# Side-chain swaps in a nanobody modelled against a Butyricicoccus DUF1450 protein

A cysteine that follows a pair of glycines in a loop is the most distinctive residue of this site on the DUF1450 domain-containing protein from Butyricicoccus. The rest of the site is drawn from strands, helices and further loops. All structures were computed rather than measured, as was every judgment that a swap raised, lowered or preserved binding.

Target sequence: MHKVAVKFCGGCNPGYDRGAAYQKIREAVADRAQISLPAEGESYDALLIIRGCTGCPYLYEEIDANERILCVKQDDIPEVIEKIRNL

Starting nanobody (VHH): EVQLVESGGGLVQPGGSLRLSCTASGMIRYIDEMGWYRQAPGNQRELAATIDYDGRTRYADSVKGRFTISRDKNTVYLQMNSLKPEDTAVYYCHLFALVRDGDFEEYWGQGTQVTVSS

Here is the predicted structure of the unmutated complex.
Amino acid sequence: MHKVAVKFCGGCNPGYDRGAAYQKIREAVADRAQISLPAEGESYDALLIIRGCTGCPYLYEEIDANERILCVKQDDIPEVIEKIRNL
Amino acid sequence: EVQLVESGGGLVQPGGSLRLSCTASGMIRYIDEMGWYRQAPGNQRELAATIDYDGRTRYADSVKGRFTISRDKNTVYLQMNSLKPEDTAVYYCHLFALVRDGDFEEYWGQGTQVTVSS
Repeated sequence: MHKVAVKFCGGCNPGYDRGAAYQKIREAVADRAQISLPAEGESYDALLIIRGCTGCPYLYEEIDANERILCVKQDDIPEVIEKIRNL
Repeated sequence: EVQLVESGGGLVQPGGSLRLSCTASGMIRYIDEMGWYRQAPGNQRELAATIDYDGRTRYADSVKGRFTISRDKNTVYLQMNSLKPEDTAVYYCHLFALVRDGDFEEYWGQGTQVTVSS
């Protein structure tokens, strides 16, 4: 069971619901990964960054994760799921 | 169930100041981000300022140095100084949060009019 932290960044996008994206990703990887809010002092296999309609420059470097996975649009969701499933 | 109560809008002269506030209430487990977006007639809603759980802020370039966002628990504030006619818009409070028994949700205020007119 892989550990994945999630952070949200940016504002709304009328064609891209960050909450719905998170739900789809979480459900699609639930057999392989646990996605949670970052906790102080924890290490993660990946950090999932879900960006909204405005670009966000932050990569949340204070969070200890082996890699960072960006989801910036609806079309990214299948690739994000594949990356998490193959951690 | 989640409500956003906005206040502080109004009419001011160029160079004036306003302070917006917005309080989130309801069964909220975790506030990920609060902020202010604005929409002038005929335009898309655009970011003005946001502040996240960790205190990180972002500002539109057009307001940088003039607007300051801050947060105290469930209330977000936008101090708007050196206001210009170009700042005239409806300002919407925005909340992105984990609610009770739910997933992450976005919430919007009703909007408050800010008018900067000489």

Numbering runs sequentially along each chain and follows no antibody scheme. Each round was made from, and compared with, the best design so far, called the incumbent. The first incumbent was the starting nanobody, which could not be placed reliably on the target.

## Round 1: D101E

The binder's D101, in CDR3, had no assignable contacts and was lengthened to glutamate. The predicted binding outlook was neutral, and the swap was not kept. E101 formed a salt bridge with the target's helical R26, but that pairing brought no clear advantage in this background.

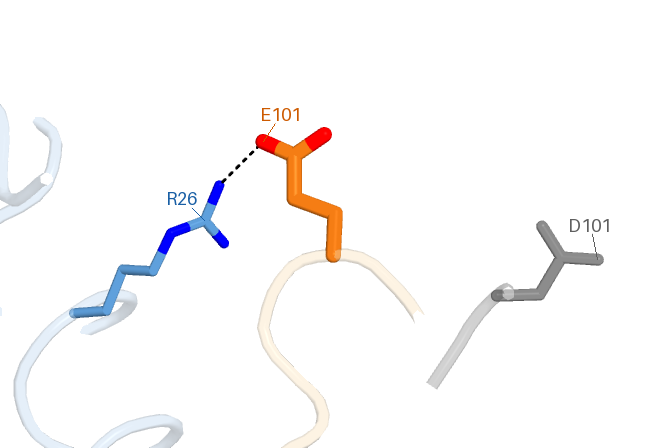
D101E beside target R26, with the old binder laid onto the new pose; in all close-ups the old side chain is gray, the new one orange and target residues blue. Each close-up shows one of several predicted models, with close polar atoms joined by dashes; the discussion ignores those that don't recur across predictions.

## Round 2: F96K

Lysine replaced the binder's F96, a CDR3 residue whose partners were unresolved. The variant was expected to bind more weakly than the incumbent. Its placement also remained uncertain, so contacts could not explain the result, although trading a hydrophobic ring for a charge may have removed useful packing surface.

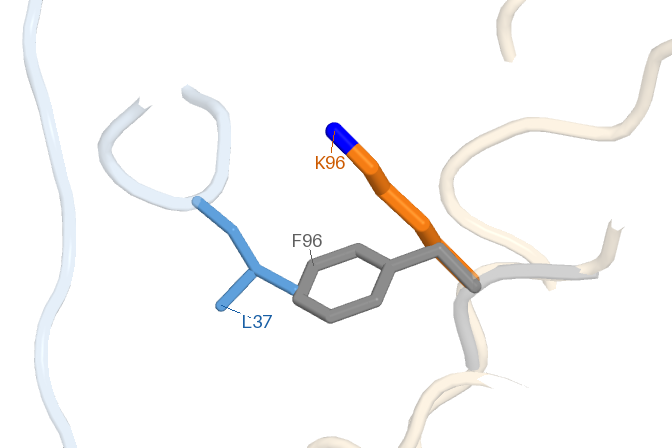
F96K and target L37, with the old binder laid onto the new pose.

## Round 3: R56G

R56, in the binder's CDR2 and likewise without defined partners, was reduced to glycine. Predicted affinity was compromised. No dependable complex emerged. Glycine removes both charge and reach while loosening the backbone, and any of these could have mattered.

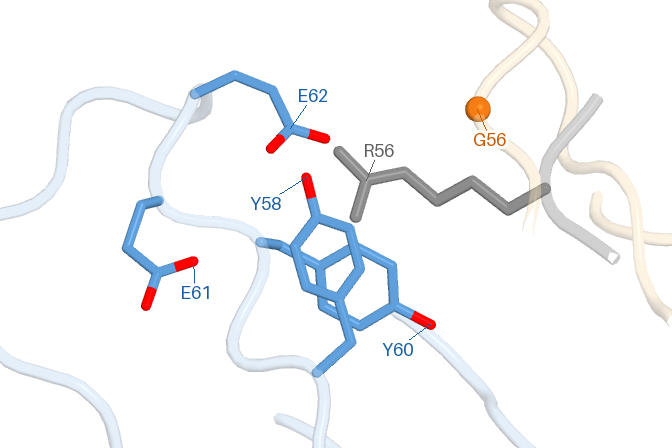
R56G with target Y58, Y60, E61 and E62.

## Round 4: D52A, D54W and F104W

The binder's CDR2 aspartates D52 and D54 became alanine and tryptophan, while F104 in CDR3 became tryptophan. None had established contacts. Together the swaps were predicted to destabilize the complex. The binding mode stayed unresolved, and the loss of two charges could not be separated from the addition of two bulky rings.

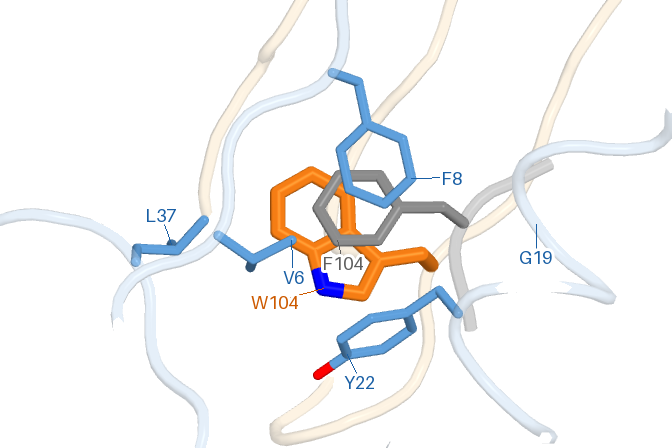
F104W with target V6, F8, G19, Y22 and L37.

## Round 5: F104M

The binder's F104, still without known neighbors, was swapped alone for methionine. All told, the variant was predicted to bind more weakly. It too lacked a trustworthy placement. Methionine is hydrophobic but flexible, so the shape of the ring may have been important.

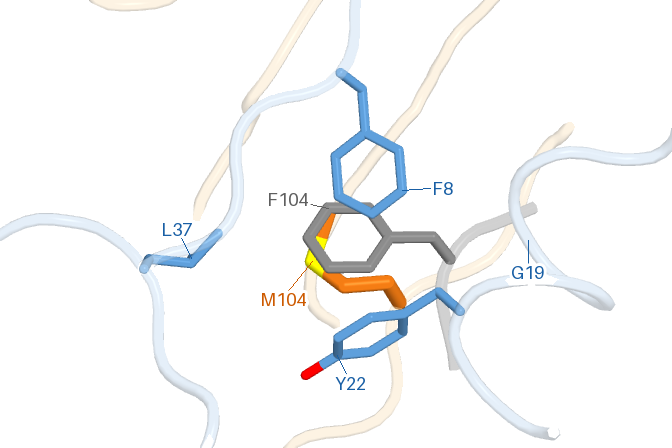
F104M with target F8, G19, Y22 and L37.

## Round 6: E106D

E106, in the binder's CDR3, had no assignable partners and was shortened to aspartate. The computed consequence for complex formation was a gain, and this variant became the incumbent. The nanobody now adopted a defined pose, in which D106 formed a salt bridge with the target's R18 while lying near the like-charged D17. The shorter side chain may have fitted better beside this oppositely charged pair.

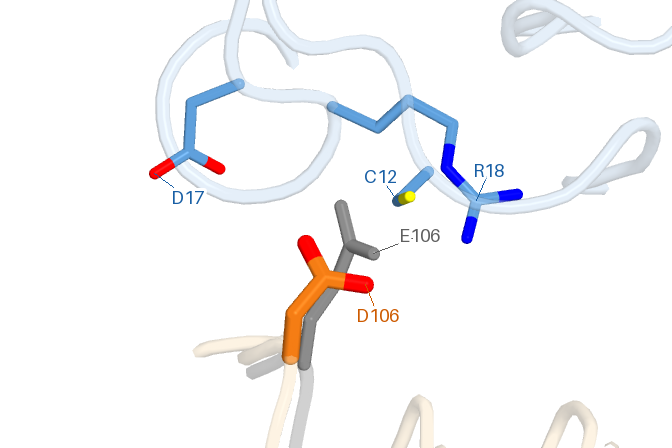
E106D with target C12, D17 and R18.

## Round 7: D101E

D101E was tried again, now alongside D106. In the incumbent, the binder's D101 made no persistent contact with the target. The predicted binding outlook was positive, and the swap was carried forward.

E101 lay against the target's R26 and formed a salt bridge with it, while the binder's D103 lost its own bridge to that arginine. The binder's D54 also came near the like-charged target E62. The extra methylene probably supplied the reach to R26, a benefit that, given round 1, appeared to depend on the background.

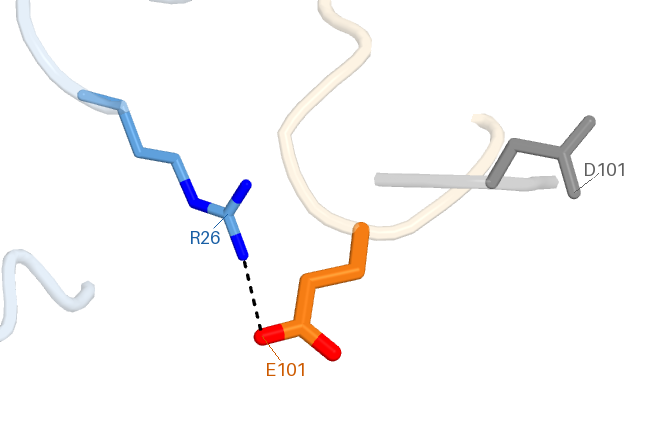
D101E and target R26, with the old binder laid onto the new pose.

## Round 8: E101Q

The binder's E101, which rested against and paired with target R26, was swapped for glutamine. Weaker binding than the incumbent's was predicted. Q101 held no lasting contact, and the binder's D103 resumed its bridge to R26. Since glutamine matches glutamate in length but is neutral, the position apparently needed charge as well as reach.

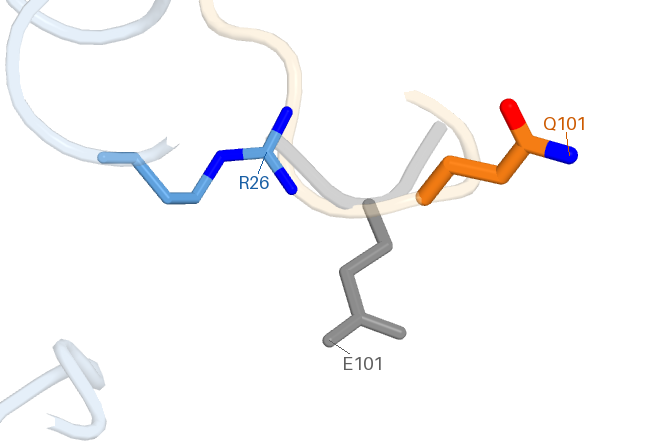
E101Q and target R26.

## Round 9: Y30N, E33D and G102R

In the binder's CDR1, Y30 lay against target L37 and E33 formed a salt bridge with target R18. In CDR3, G102 grazed target Y22, Q23 and R26. After all three swaps, predicted affinity was severely compromised. The pose became indeterminate. A lost ring, a shortened acid or a new positive charge near R26 could each have contributed, but none was isolated.

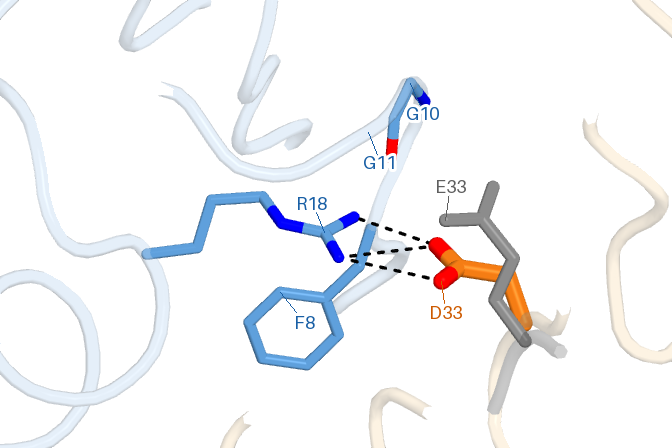
E33D with target F8, G10, G11 and R18.

## Round 10: F96W, L98K and F104Y

These swaps all fell in the binder's CDR3. F96 had nestled against target F8, R18 and G19, L98 had brushed L37, and F104 had contacted F8 and Y22. The combination was predicted to destabilize the complex greatly. No reliable placement survived. Added bulk and polarity may have disrupted a largely hydrophobic patch, though the individual shares were unknown.

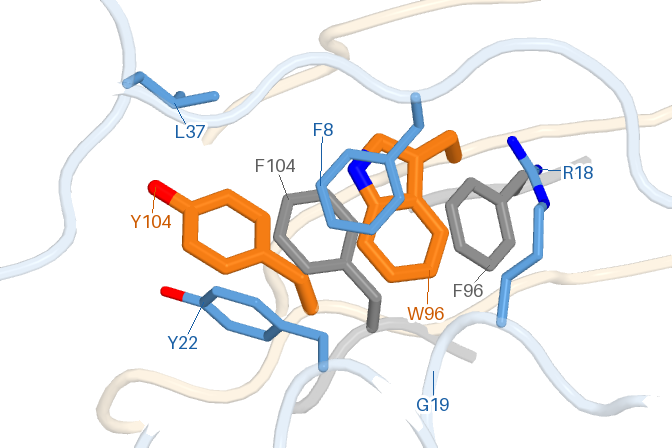
F104Y and F96W with target F8, R18, G19, Y22 and L37.

## Round 11: F96L

Leucine alone replaced the binder's F96, which sat against target F8, R18 and G19. Overall, the variant was expected to bind far more weakly. It could no longer be positioned with confidence, so hydrophobicity alone seemed insufficient. A flat ring can lie close to a glycine and alongside aromatic and arginine side chains, which may explain why neither leucine nor lysine had served.

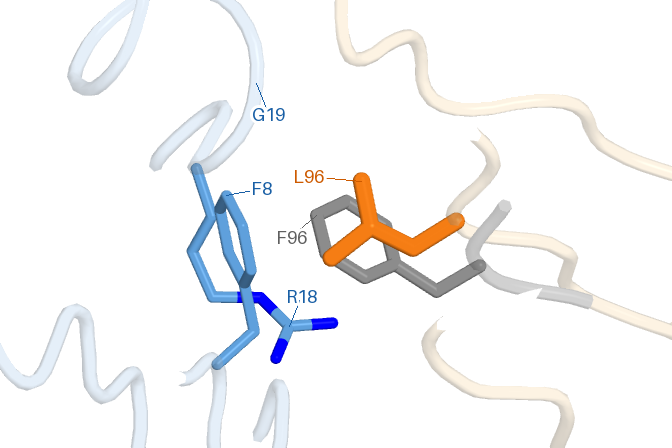
F96L with target F8, R18 and G19.

## Round 12: R58H, F96M and L98I

The binder's R58, in CDR2, made glancing contact with target G10, C53, G55 and Y58. It was changed together with F96, seated on target F8, R18 and G19, and L98, at the edge of L37. The modelled consequence for complex formation was a large loss. The pose dissolved. Removal of the F96 ring was a plausible cause after round 11, but the other swaps could not be excluded.

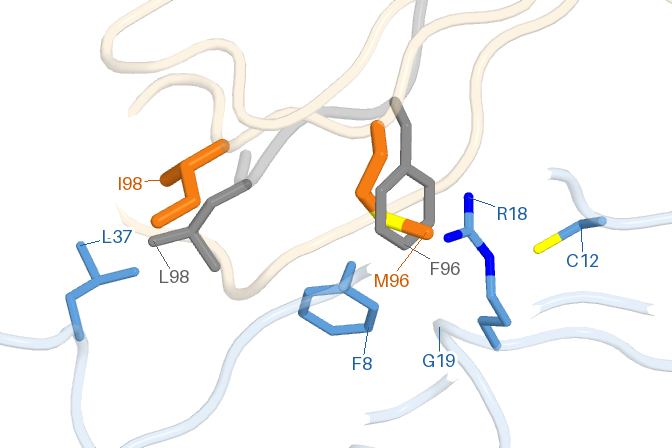
F96M and L98I with target F8, C12, R18, G19 and L37.

## Round 13: Y30F, T57R and R58K

The binder's Y30 rested on target L37. In CDR2, T57 skimmed target Y58, and R58 lightly met G10, C53, G55 and Y58. With the three swaps, the predicted binding outlook was strongly negative.

The nanobody shifted on the target. F30 still met L37, R57 found no stable partner, and K58 lay against target Y58 and hydrogen-bonded to Y60. The binder's Y37 gained a hydrogen bond to the target's G11 backbone, and its D52 and D106 bridged to K7 and R18, respectively. The repulsion between binder D54 and target E62 disappeared, but so did the packing of binder R56 against target Y58. These mostly favorable-looking changes did not explain so large a decline.

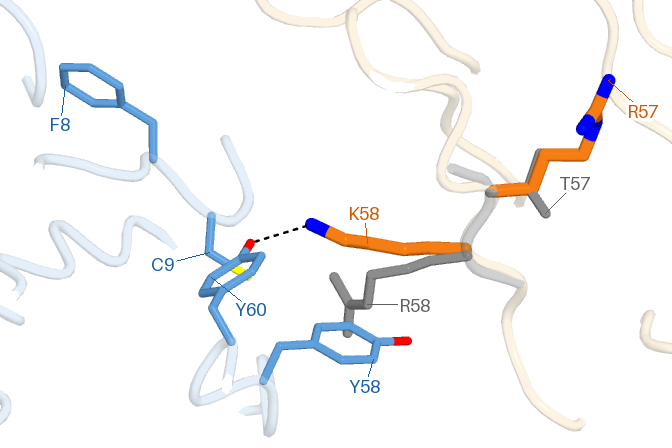
R58K and T57R with target F8, C9, Y58 and Y60, the old binder being laid onto the new pose.

## Round 14: F104Y

A hydroxyl was added to the binder's F104, which lay against target F8 and Y22. The variant was expected to bind more weakly than the incumbent. Y104 retained both partners, so no lost contact accounted for the result. The hydroxyl may have been poorly accommodated in these nonpolar surroundings.

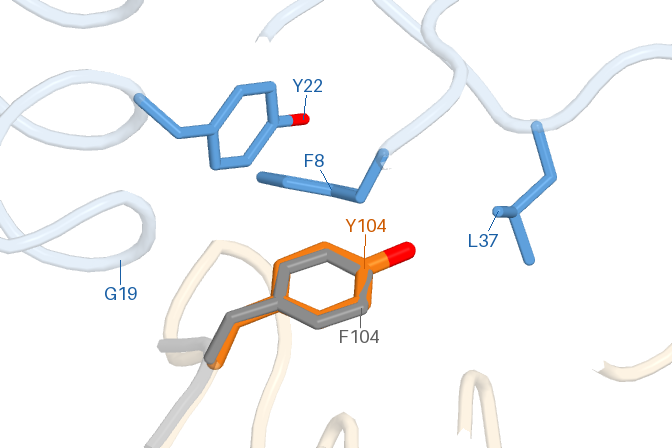
F104Y with target F8, G19, Y22 and L37.

## Round 15: R56V

Valine replaced the binder's R56, which stretched along target Y58 and Y60 and formed a salt bridge with E62. Predicted affinity fell sharply. No credible pose remained. Arginine can lie against tyrosine rings while pairing with an acid, and valine, like glycine earlier, presumably lacked the length and charge for this double role.

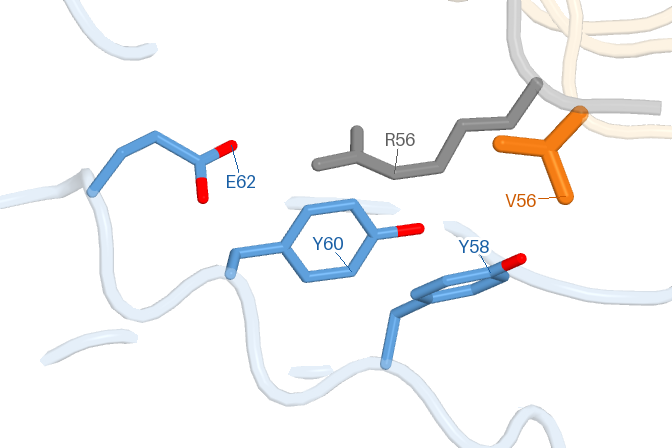
R56V with target Y58, Y60 and E62.

## Round 16: D54N, H94P and F104I

The binder's D54 bridged to target K7 while sitting near the like-charged E62. In CDR3, H94 just reached target C12, and F104 contacted F8 and Y22. Swapping all three was computed to destabilize the complex severely. The binding mode was lost. Neutralizing D54, constraining the backbone with proline and removing the F104 ring were all possible causes.

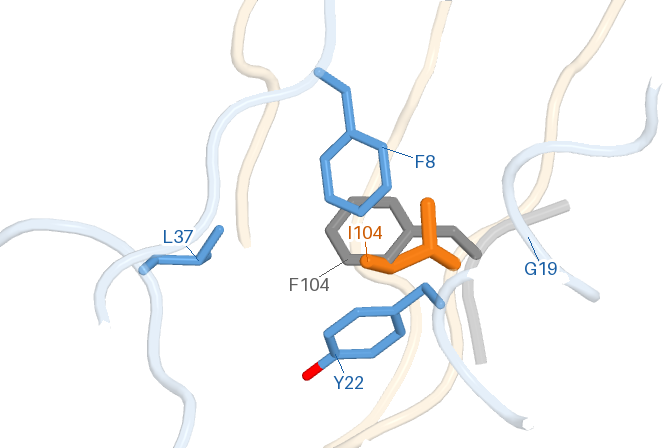
F104I with target F8, G19, Y22 and L37.

## Round 17: Y30H, D32E and T57V

In the binder's CDR1, Y30 leaned on target L37 and D32 on target F8, while T57 in CDR2 lightly touched target Y58. Taken together, the swaps were predicted to strengthen binding, and all three entered the incumbent.

H30 and V57 preserved their predecessors' contacts. E32 still met F8, and added a hydrogen bond to its backbone and a salt bridge with target K7. The longer acid's reach to this strand was the most apparent explanation, although no variant tested it alone.

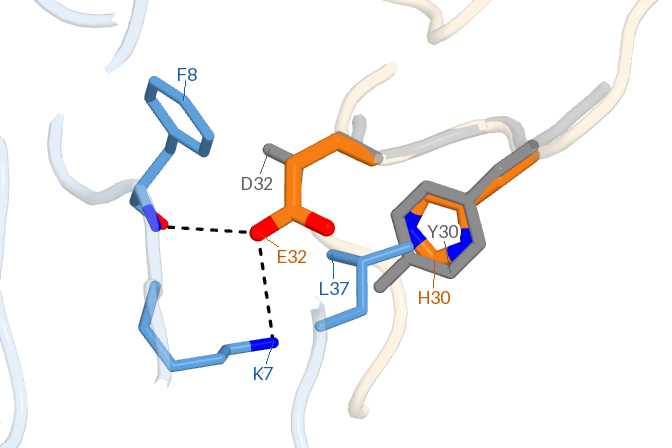
D32E and Y30H with target K7, F8 and L37.

## Round 18: F104H

Histidine replaced the binder's F104, which by now contacted target L37 as well as F8 and Y22. The predicted consequence for complex formation was a large loss. H104 kept F8 and Y22 but not L37. The binder's E32 lost its bonds to K7 and the F8 backbone, while its Y37 gained a hydrogen bond to the target's G11 backbone. The smaller, more polar ring probably filled the patch less well, with effects extending to CDR1.

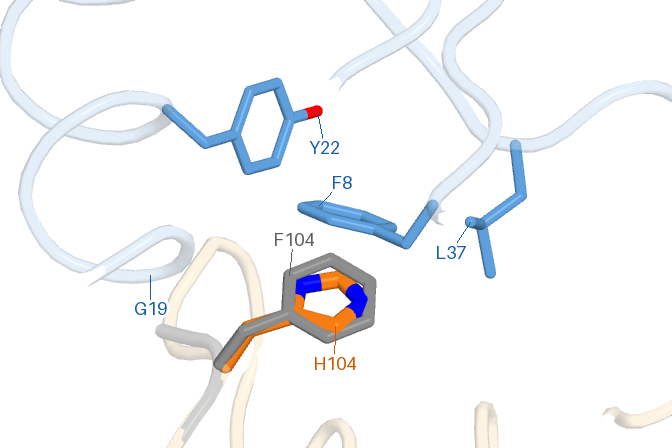
F104H with target F8, G19, Y22 and L37.

## The final design and the preferences of the site

The best design was that of round 17, carrying Y30H, D32E, T57V, D101E and E106D. It had a confidently modelled interface and was predicted to bind far better than the starting nanobody.

Final sequence: EVQLVESGGGLVQPGGSLRLSCTASGMIRHIEEMGWYRQAPGNQRELAATIDYDGRVRYADSVKGRFTISRDKNTVYLQMNSLKPEDTAVYYCHLFALVREGDFEDYWGQGTQVTVSS

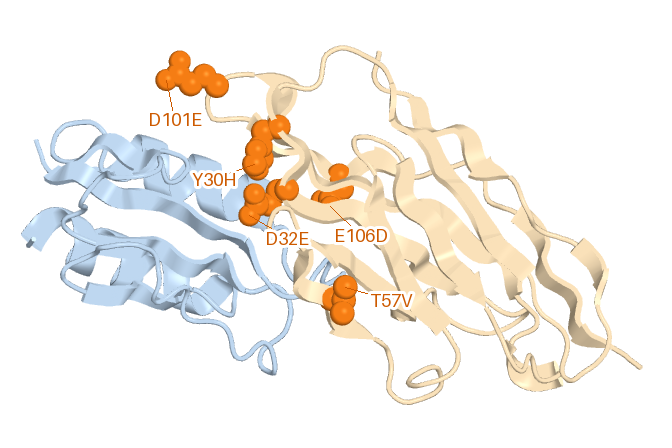
The final complex, with the target pale blue, the binder pale orange and side chains that differ from the start shown as orange spheres.

The predictions favored phenylalanines at binder positions 96 and 104, flanking the target's F8. F96 also covered R18 and G19, and F104 reached Y22 and L37. Every replacement tried at either position, alone or in combination, lowered predicted binding. Binder H30 added contact with L37, while H94 and the framework residues Y37 and W108 surrounded target C12, with Y37 hydrogen-bonding to its backbone.

Around this center, the models favored complementary charges of suitable length. Arginine at binder position 56 spanned target Y58 and Y60 and paired with E62, and glutamate at 101 reached R26. Binder E32 and D54 engaged K7, and E33 engaged R18 and the G11 backbone, although these three were never varied alone. Aspartate was preferred to glutamate at 106, but the reason remained uncertain, since the final model retained its proximity to target D17 without the bridge to R18.

The predictions argued against aliphatic or more polar substitutes for the two phenylalanines, a short uncharged residue at 56, and a shorter or neutral side chain at 101. They also cautioned against judging a swap by its new bonds alone, because a shifted pose could gain several and still be expected to bind far more weakly.